The target is protein ApaG.

Target sequence: MDNTIEITVKPQYIPEKSDPVRPYHFFAYHITISNKGNNPAQLLSRYWHITDGQGNTEDVHGPGVIGQQPKLAPGESFEYTSFCPLPTPMGFMEGTYRMIDEAGREFDVEIKPFRLVAPQVLN

Starting minibinder: QETREEIIEIAEAAAEYLLKEAKRKAKEKGPAILQIEAPENIAKHLERFLKRLLKKNGLLESMRRPKSPPLEDGGLAGMVIRIRKQ

All structures and effects on binding described here come from computation, not experiment.

## Step 1: Positions 6, 73 and 76

E6D+D73V+L76E is, in a word, worse for predicted binding than the starting design, which remains the current lead. In the binder's first helix, Glu6 rests against the target's Arg22 and Tyr24; the shorter Asp6 forms a salt bridge with the arginine but leaves the ring. Binder Val73 also gives up a loop contact with target His61, while Glu76 stays marginal. The lost contacts may outweigh the new charge pair.

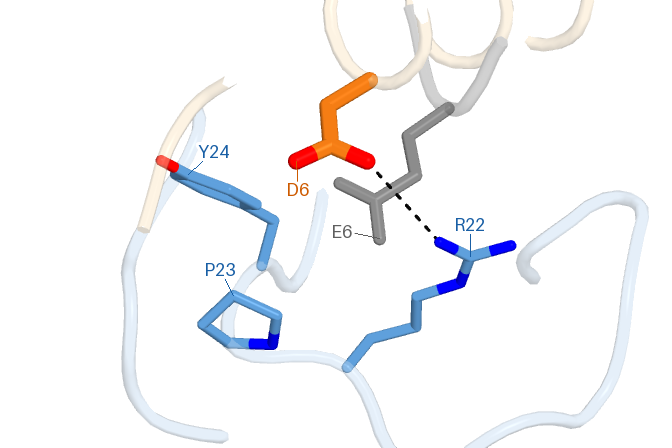
E6D near target Arg22, Pro23 and Tyr24, with the old side chain gray, the new one orange and target residues blue. Throughout, dashed lines are the polar contacts of just the one model drawn; the text follows the consensus of the predictions, so the two can differ.

## Step 2: Positions 13, 14, 42 and 72

A13E+A14M+I42T+E72D is predicted to bind about as strongly as the current lead and is not kept. Binder Glu13 reaches the target's Glu16, Lys17 and Arg22, and Met14 meets target Phe83 as alanine did. In the binder's second helix, Thr42 loses isoleucine's contact with target Phe26. Polar gains and a hydrophobic loss may cancel.

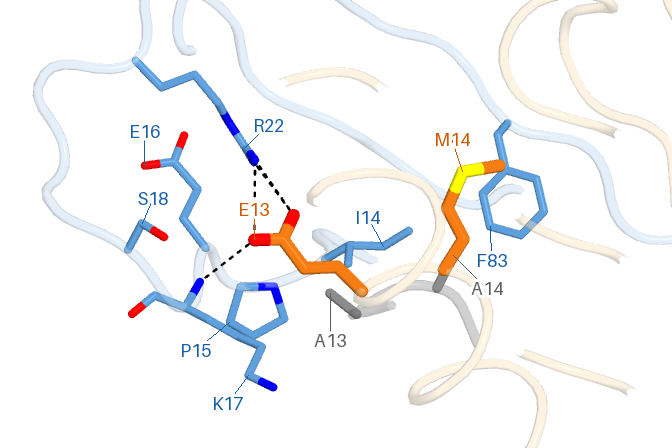
A13E and A14M with target Ile14, Pro15, Glu16, Lys17, Ser18, Arg22 and Phe83.

## Step 3: Positions 6, 35, 42 and 72

With E6L+Q35W+I42W+E72K, predicted binding suffers greatly. Binder Gln35 lies on a strand that pairs with the target's sheet. Its side chain covers target Ile66, Phe78 and Tyr80 and hydrogen-bonds to Gln68 and the Glu79 backbone. Tryptophan keeps the nonpolar contacts but forfeits those bonds, a plausible cost. Binder Trp42 also trades target Phe26 for Phe83.

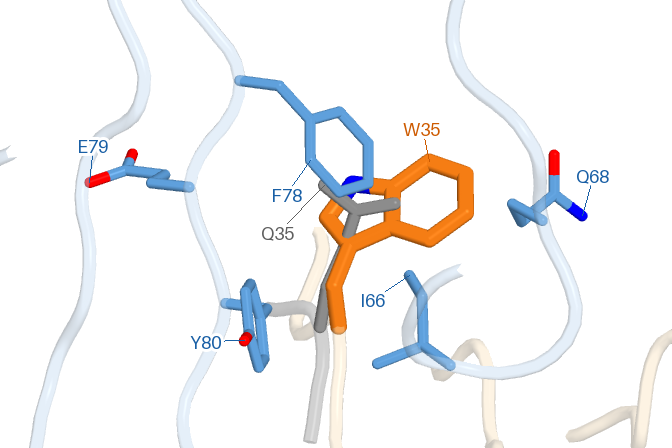
Q35W with target Ile66, Gln68, Phe78, Glu79 and Tyr80.

## Step 4: Positions 9, 10, 36 and 69

The computed verdict on E9N+I10D+I36M+P69K is weaker binding. Binder Asn9 lacks glutamate's salt bridge to target Arg22. Binder Ile10 lies against the target's Tyr24 and Phe26, whereas Asp10 retains only Phe26 and puts a charge beside that ring, probably a poor match. Binder Met36 gains target Thr81, but neighbouring Glu37 loses a hydrogen bond to target Ser82.

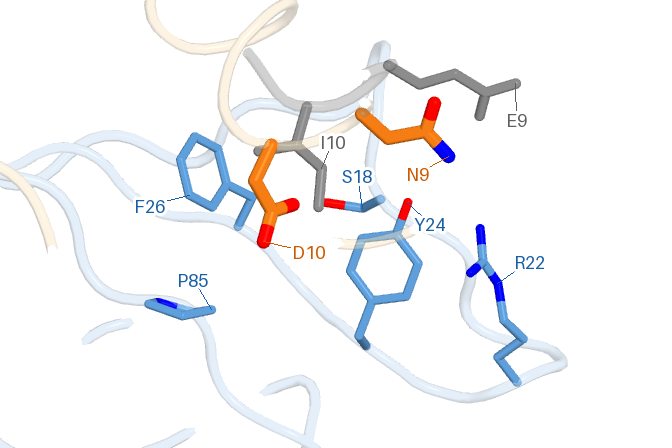
E9N and I10D with target Ser18, Arg22, Tyr24, Phe26 and Pro85.

## Step 5: Positions 7, 17 and 35

I7L+Y17D+Q35M is expected to bind more weakly than the current lead. The ring of binder Tyr17 spans the target's Gln12, Ile14, Ala28 and Phe83. Aspartate hydrogen-bonds to Gln12 but is too small to cover the last two. Binder Met35 loses glutamine's side-chain hydrogen bonds and its contact with target Ile66. A new contact between binder Leu7 and target Tyr24 apparently cannot compensate.

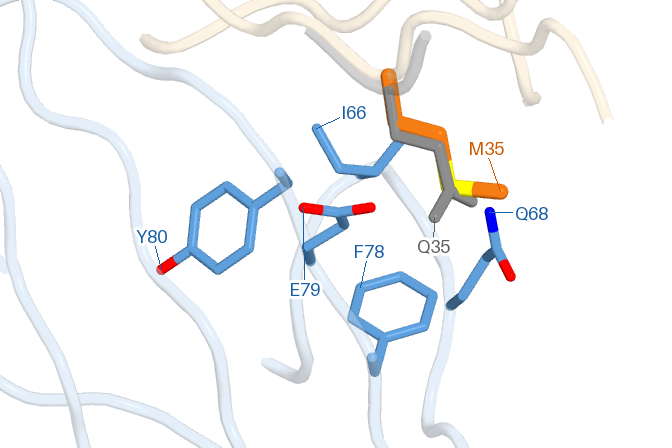
Q35M with target Ile66, Gln68, Phe78, Glu79 and Tyr80.

## Step 6: Positions 17, 37 and 71

Under Y17D+E37N+L71V, predicted binding falls sharply, and no reliable binding arrangement emerges. In the current lead, binder Glu37 pairs its backbone with the target's Thr81 and Phe83, forms a salt bridge with Arg46 and hydrogen-bonds to Ile66 and Ser82. Shorter, neutral asparagine cannot supply that salt bridge. With binder Tyr17 removed too, helix and strand may both lose their hold.

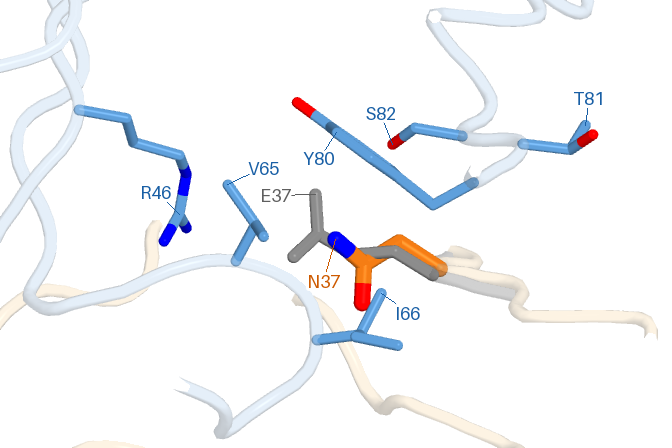
E37N with target Arg46, Val65, Ile66, Tyr80, Thr81 and Ser82.

## Step 7: Positions 9, 35 and 78

For E9K+Q35G+G78F, the prediction comes down to one word: worse. Binder Gly35 retains its backbone bond to target Thr81 but has no side chain to cover Phe78 and Tyr80. Binder Phe78 reaches target Ile66 and Gly67 from another strand, while Lys9 exchanges target Arg22 for Ser18. Strand pairing alone seems to supply only part of what position 35 offers.

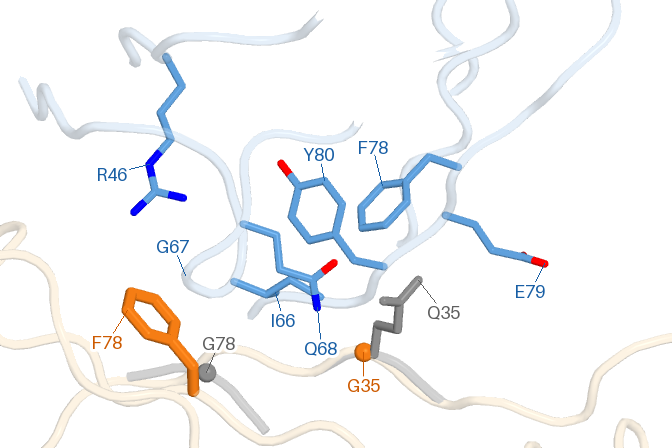
Q35G and G78F with target Arg46, Ile66, Gly67, Gln68, Phe78, Glu79 and Tyr80.

## Step 8: Positions 9, 18 and 36

E9D+L18F+I36E is predicted to bind far more weakly than the current lead. The modelled placement is too uncertain to read contacts from. Binder Leu18 and, lightly, Ile36 adjoin target Phe83 in the lead, so added bulk and a new charge could disturb this hydrophobic junction.

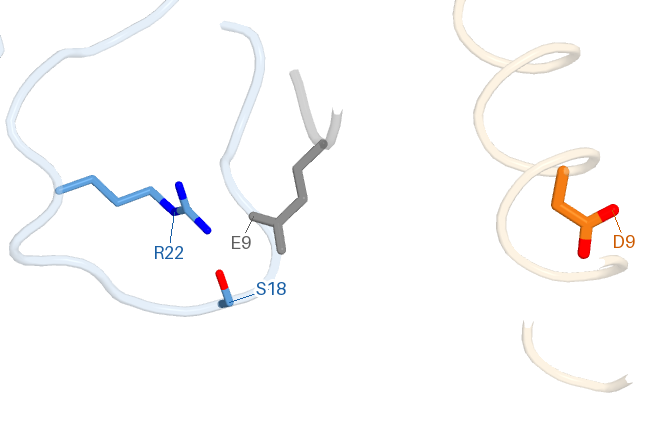
E9D near target Ser18 and Arg22, with the variant laid onto the earlier design's pose.

## Step 9: Positions 9, 25 and 46

As for E9D+K25M+L46A, predicted binding suffers heavily, again without a dependable model of the complex. Methionine cannot reproduce binder Lys25's salt bridge to target Glu79, and alanine shortens binder Leu46, which grazes target Phe83. E9D is shared with the previous step, but neither variant isolates it.

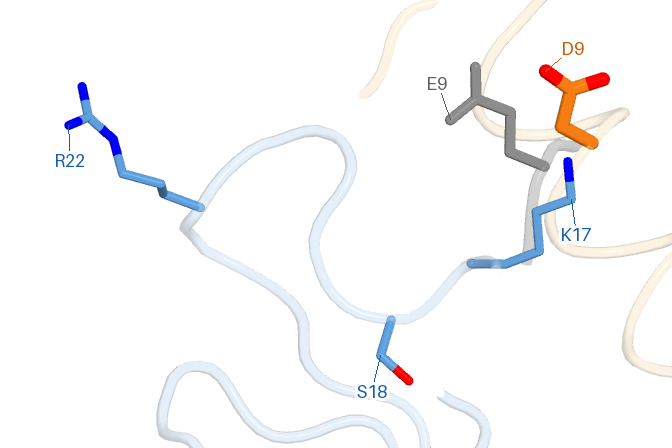
E9D with target Lys17, Ser18 and Arg22.

## Step 10: Positions 9, 35, 41 and 69

E9S+Q35R+N41E+P69E is, in short, better for predicted binding and becomes the current lead. Binder Arg35 loses the bond to target Gln68 but preserves the contacts with Ile66, Phe78 and Tyr80 and the hydrogen bond to the Glu79 backbone. Its long stem and polar tip seem to serve much as glutamine's did.

Binder Glu69 adds a hydrogen bond to the target's Gly67 backbone, and Glu41 stays off the interface. Binder Ser9 surrenders the salt bridge to target Arg22, which therefore appears dispensable. No single mutation can be credited.

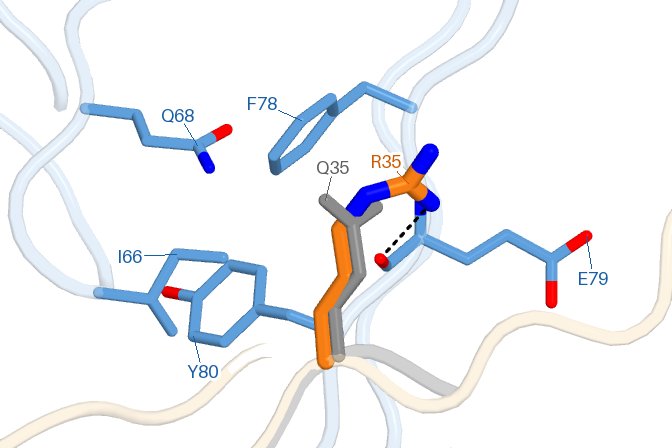
Q35R with target Ile66, Gln68, Phe78, Glu79 and Tyr80.

## Step 11: Positions 36, 37 and 46

I36L+E37I+L46F is expected to bind much more weakly than the new lead. Binder Ile37 keeps the strand pairing but loses glutamate's salt bridge to target Arg46 and its side-chain hydrogen bonds. Around target Phe83, binder Phe46 gains contact while Leu36 and Tyr17 lose it. The result suggests that nonpolar contact cannot replace the polar network at position 37, though the rearrangement may contribute.

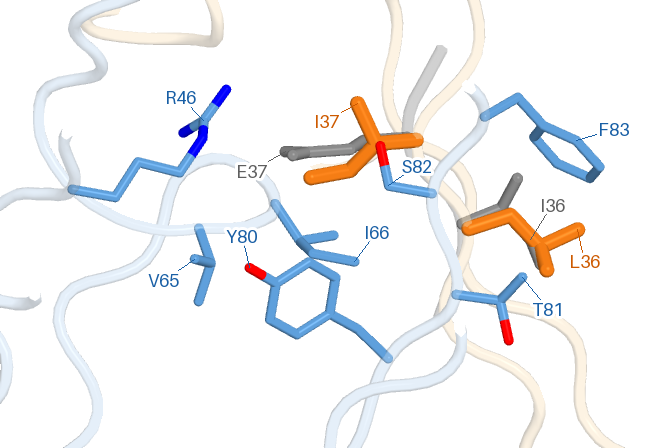
E37I and I36L with target Arg46, Val65, Ile66, Tyr80, Thr81, Ser82 and Phe83.

## Step 12: Positions 13, 43 and 45

With A13K+A43M+H45L, predicted binding declines. Binder Lys13 reaches target Phe26, which alanine did not, while positions 43 and 45 remain clear of the target. Binder Glu37 loses its backbone bond to target Phe83, hinting at looser strand pairing, but the contacts do not reveal why.

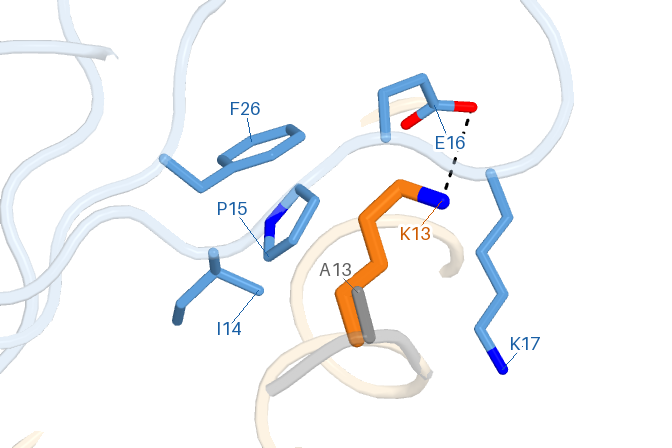
A13K with target Ile14, Pro15, Glu16, Lys17 and Phe26.

## Step 13: Positions 9, 35, 63 and 66

S9K+R35I+M63Y+P66I is best summed up as worse in the prediction. Binder Ile35 still meets the target's Phe78 and Tyr80 but misses Ile66 and cannot hydrogen-bond to Glu79, again suggesting a need for a polar tip. Binder Ile66 trades proline's contact with target Gly67 for Gln68, and the salt bridge from binder Glu16 to target Lys17 disappears.

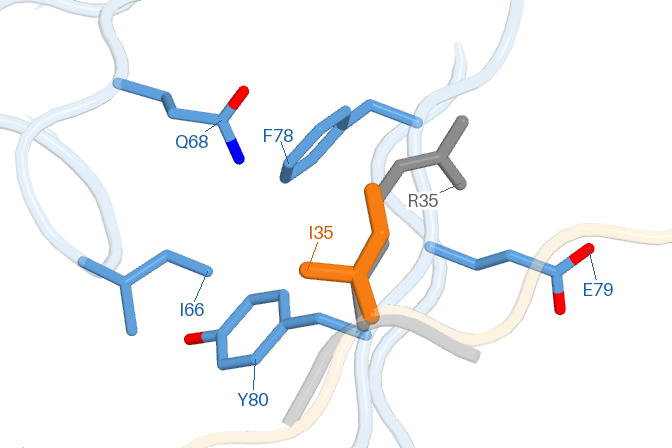
R35I with target Ile66, Gln68, Phe78, Glu79 and Tyr80.

## Step 14: Positions 10, 16 and 17

I10L+E16L+Y17R is computed to bind far more weakly than the current lead, with no trustworthy placement on the target. All three mutations alter the binding face of the first helix. Binder Leu16 cannot pair with target Lys17, and Arg17 substitutes a flexible, charged chain for the ring over target Ile14, Ala28 and Phe83. Together they may unseat the helix.

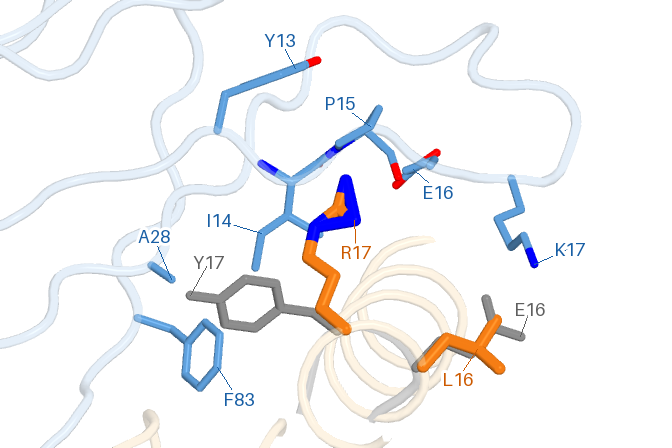
Y17R and E16L with target Tyr13, Ile14, Pro15, Glu16, Lys17, Ala28 and Phe83, the variant laid onto the earlier design's pose.

## Step 15: Positions 21, 49 and 72

Under E21Q+F49A+E72G, predicted binding improves, and this variant becomes the current lead. Binder Gln21 only brushes target Thr81, Ala49 stays off the interface, and Gly72 drops a faint contact with target His61. Binder Pro39 and Leu46 now settle against target Phe83, so the benefit may come indirectly from a better fit.

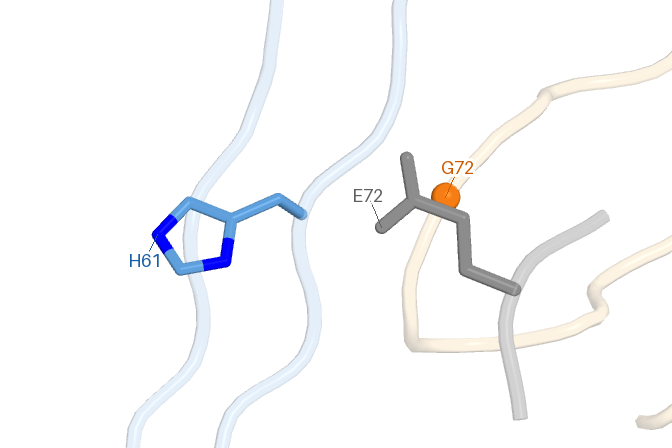
E72G near target His61.

## Step 16: Positions 2, 66 and 74

E2L+P66I+G74A is, in a word, better by prediction, and all three mutations are carried forward. Binder Leu2 keeps glutamate's contact with target Tyr24, without the hydrogen bond, and a nonpolar chain may suit that ring. Binder Ile66 only skims target residues 66 to 68, and Ala74 makes no lasting contact. Elsewhere, binder Ser9 gains a hydrogen bond to the target's Lys17 backbone, and Pro39 shifts to target Phe26. These exchanges do not clearly explain the gain.

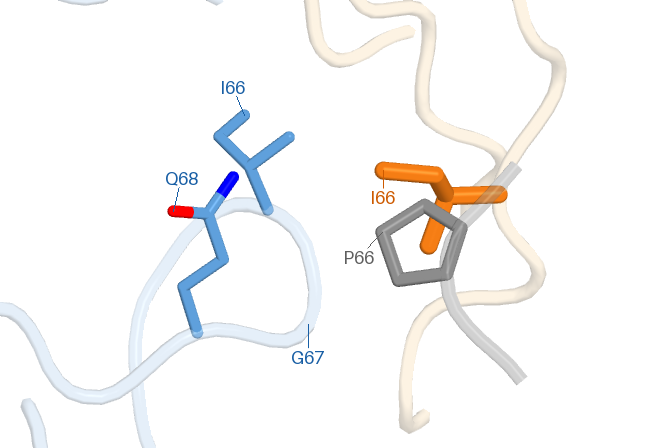
P66I with target Ile66, Gly67 and Gln68.

## Step 17: Positions 14, 36 and 80

A14L+I36L+V80G is predicted to bind more weakly than the current lead and is set aside. Binder Leu14 adds target Ile14 to alanine's contact with Phe83, Leu36 meets target Thr81, and Gly80 loses valine's light contacts. Along the first helix, binder Ser9, Ile10 and Leu18 each lose an interaction, suggesting a shift in how it sits. Bulk at position 14 is a doubtful culprit, since methionine there appeared in the neutral step 2.

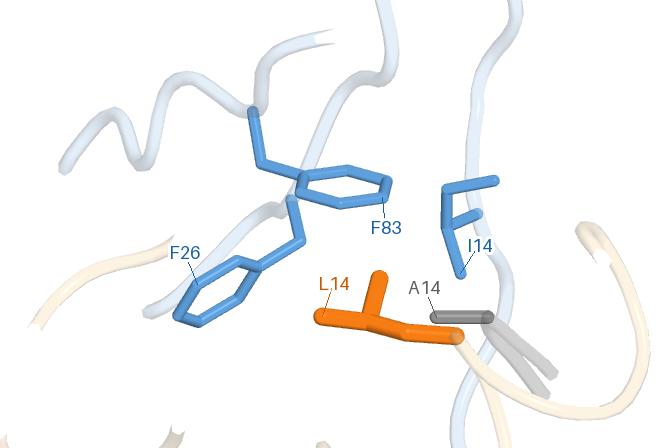
A14L with target Ile14, Phe26 and Phe83.

## What the predictions favor

The best design comes from step 16, with a confidently modelled interface and far stronger predicted binding than the starting design.

Final sequence: QLTREEIISIAEAAAEYLLKQAKRKAKEKGPAILRIEAPEEIAKHLERALKRLLKKNGLLESMRRIKSEPLGDAGLAGMVIRIRKQ

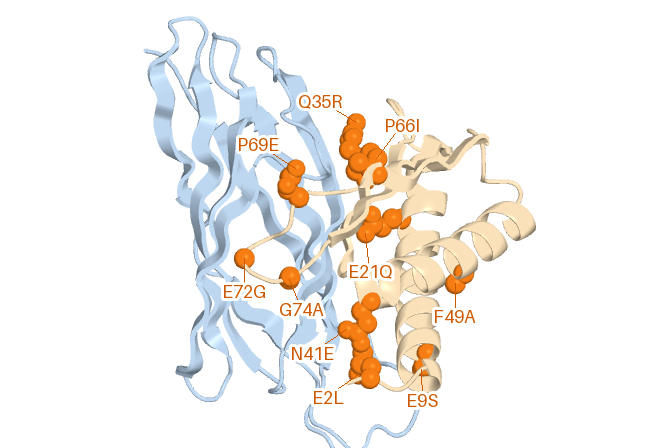
The final complex, with the target pale blue, the binder pale orange and side chains that differ from the start as orange spheres.

Because mutations always come in groups, preferences at single positions are inferences. The predictions favor a binder strand paired with the target's Thr81 and Phe83. On that strand, position 37 calls for glutamate to engage target Arg46 and Ser82. Position 35 calls for a long chain with a hydrogen-bond donor, arginine or glutamine, that covers target Phe78 and Tyr80 and reaches the Glu79 backbone.

Alongside, they favor a helix with a largely hydrophobic face: binder Ile10 against target Tyr24 and Phe26, Ala14 and Leu18 against Phe83, and Tyr17 over Gln12, Ile14 and Ala28. Binder Pro39 and Ile42 add cover for target Phe26. At the margins, binder Glu6 and Lys25 pair with target Arg22 and Glu79, while a small serine suffices at binder position 9.

The changes to avoid, on these predictions, are charged residues at binder positions 10 and 17, nonpolar residues or glycine at 35, and loss of the carboxylate at 37. Extra contacts elsewhere do not appear to make up for weakening these anchors.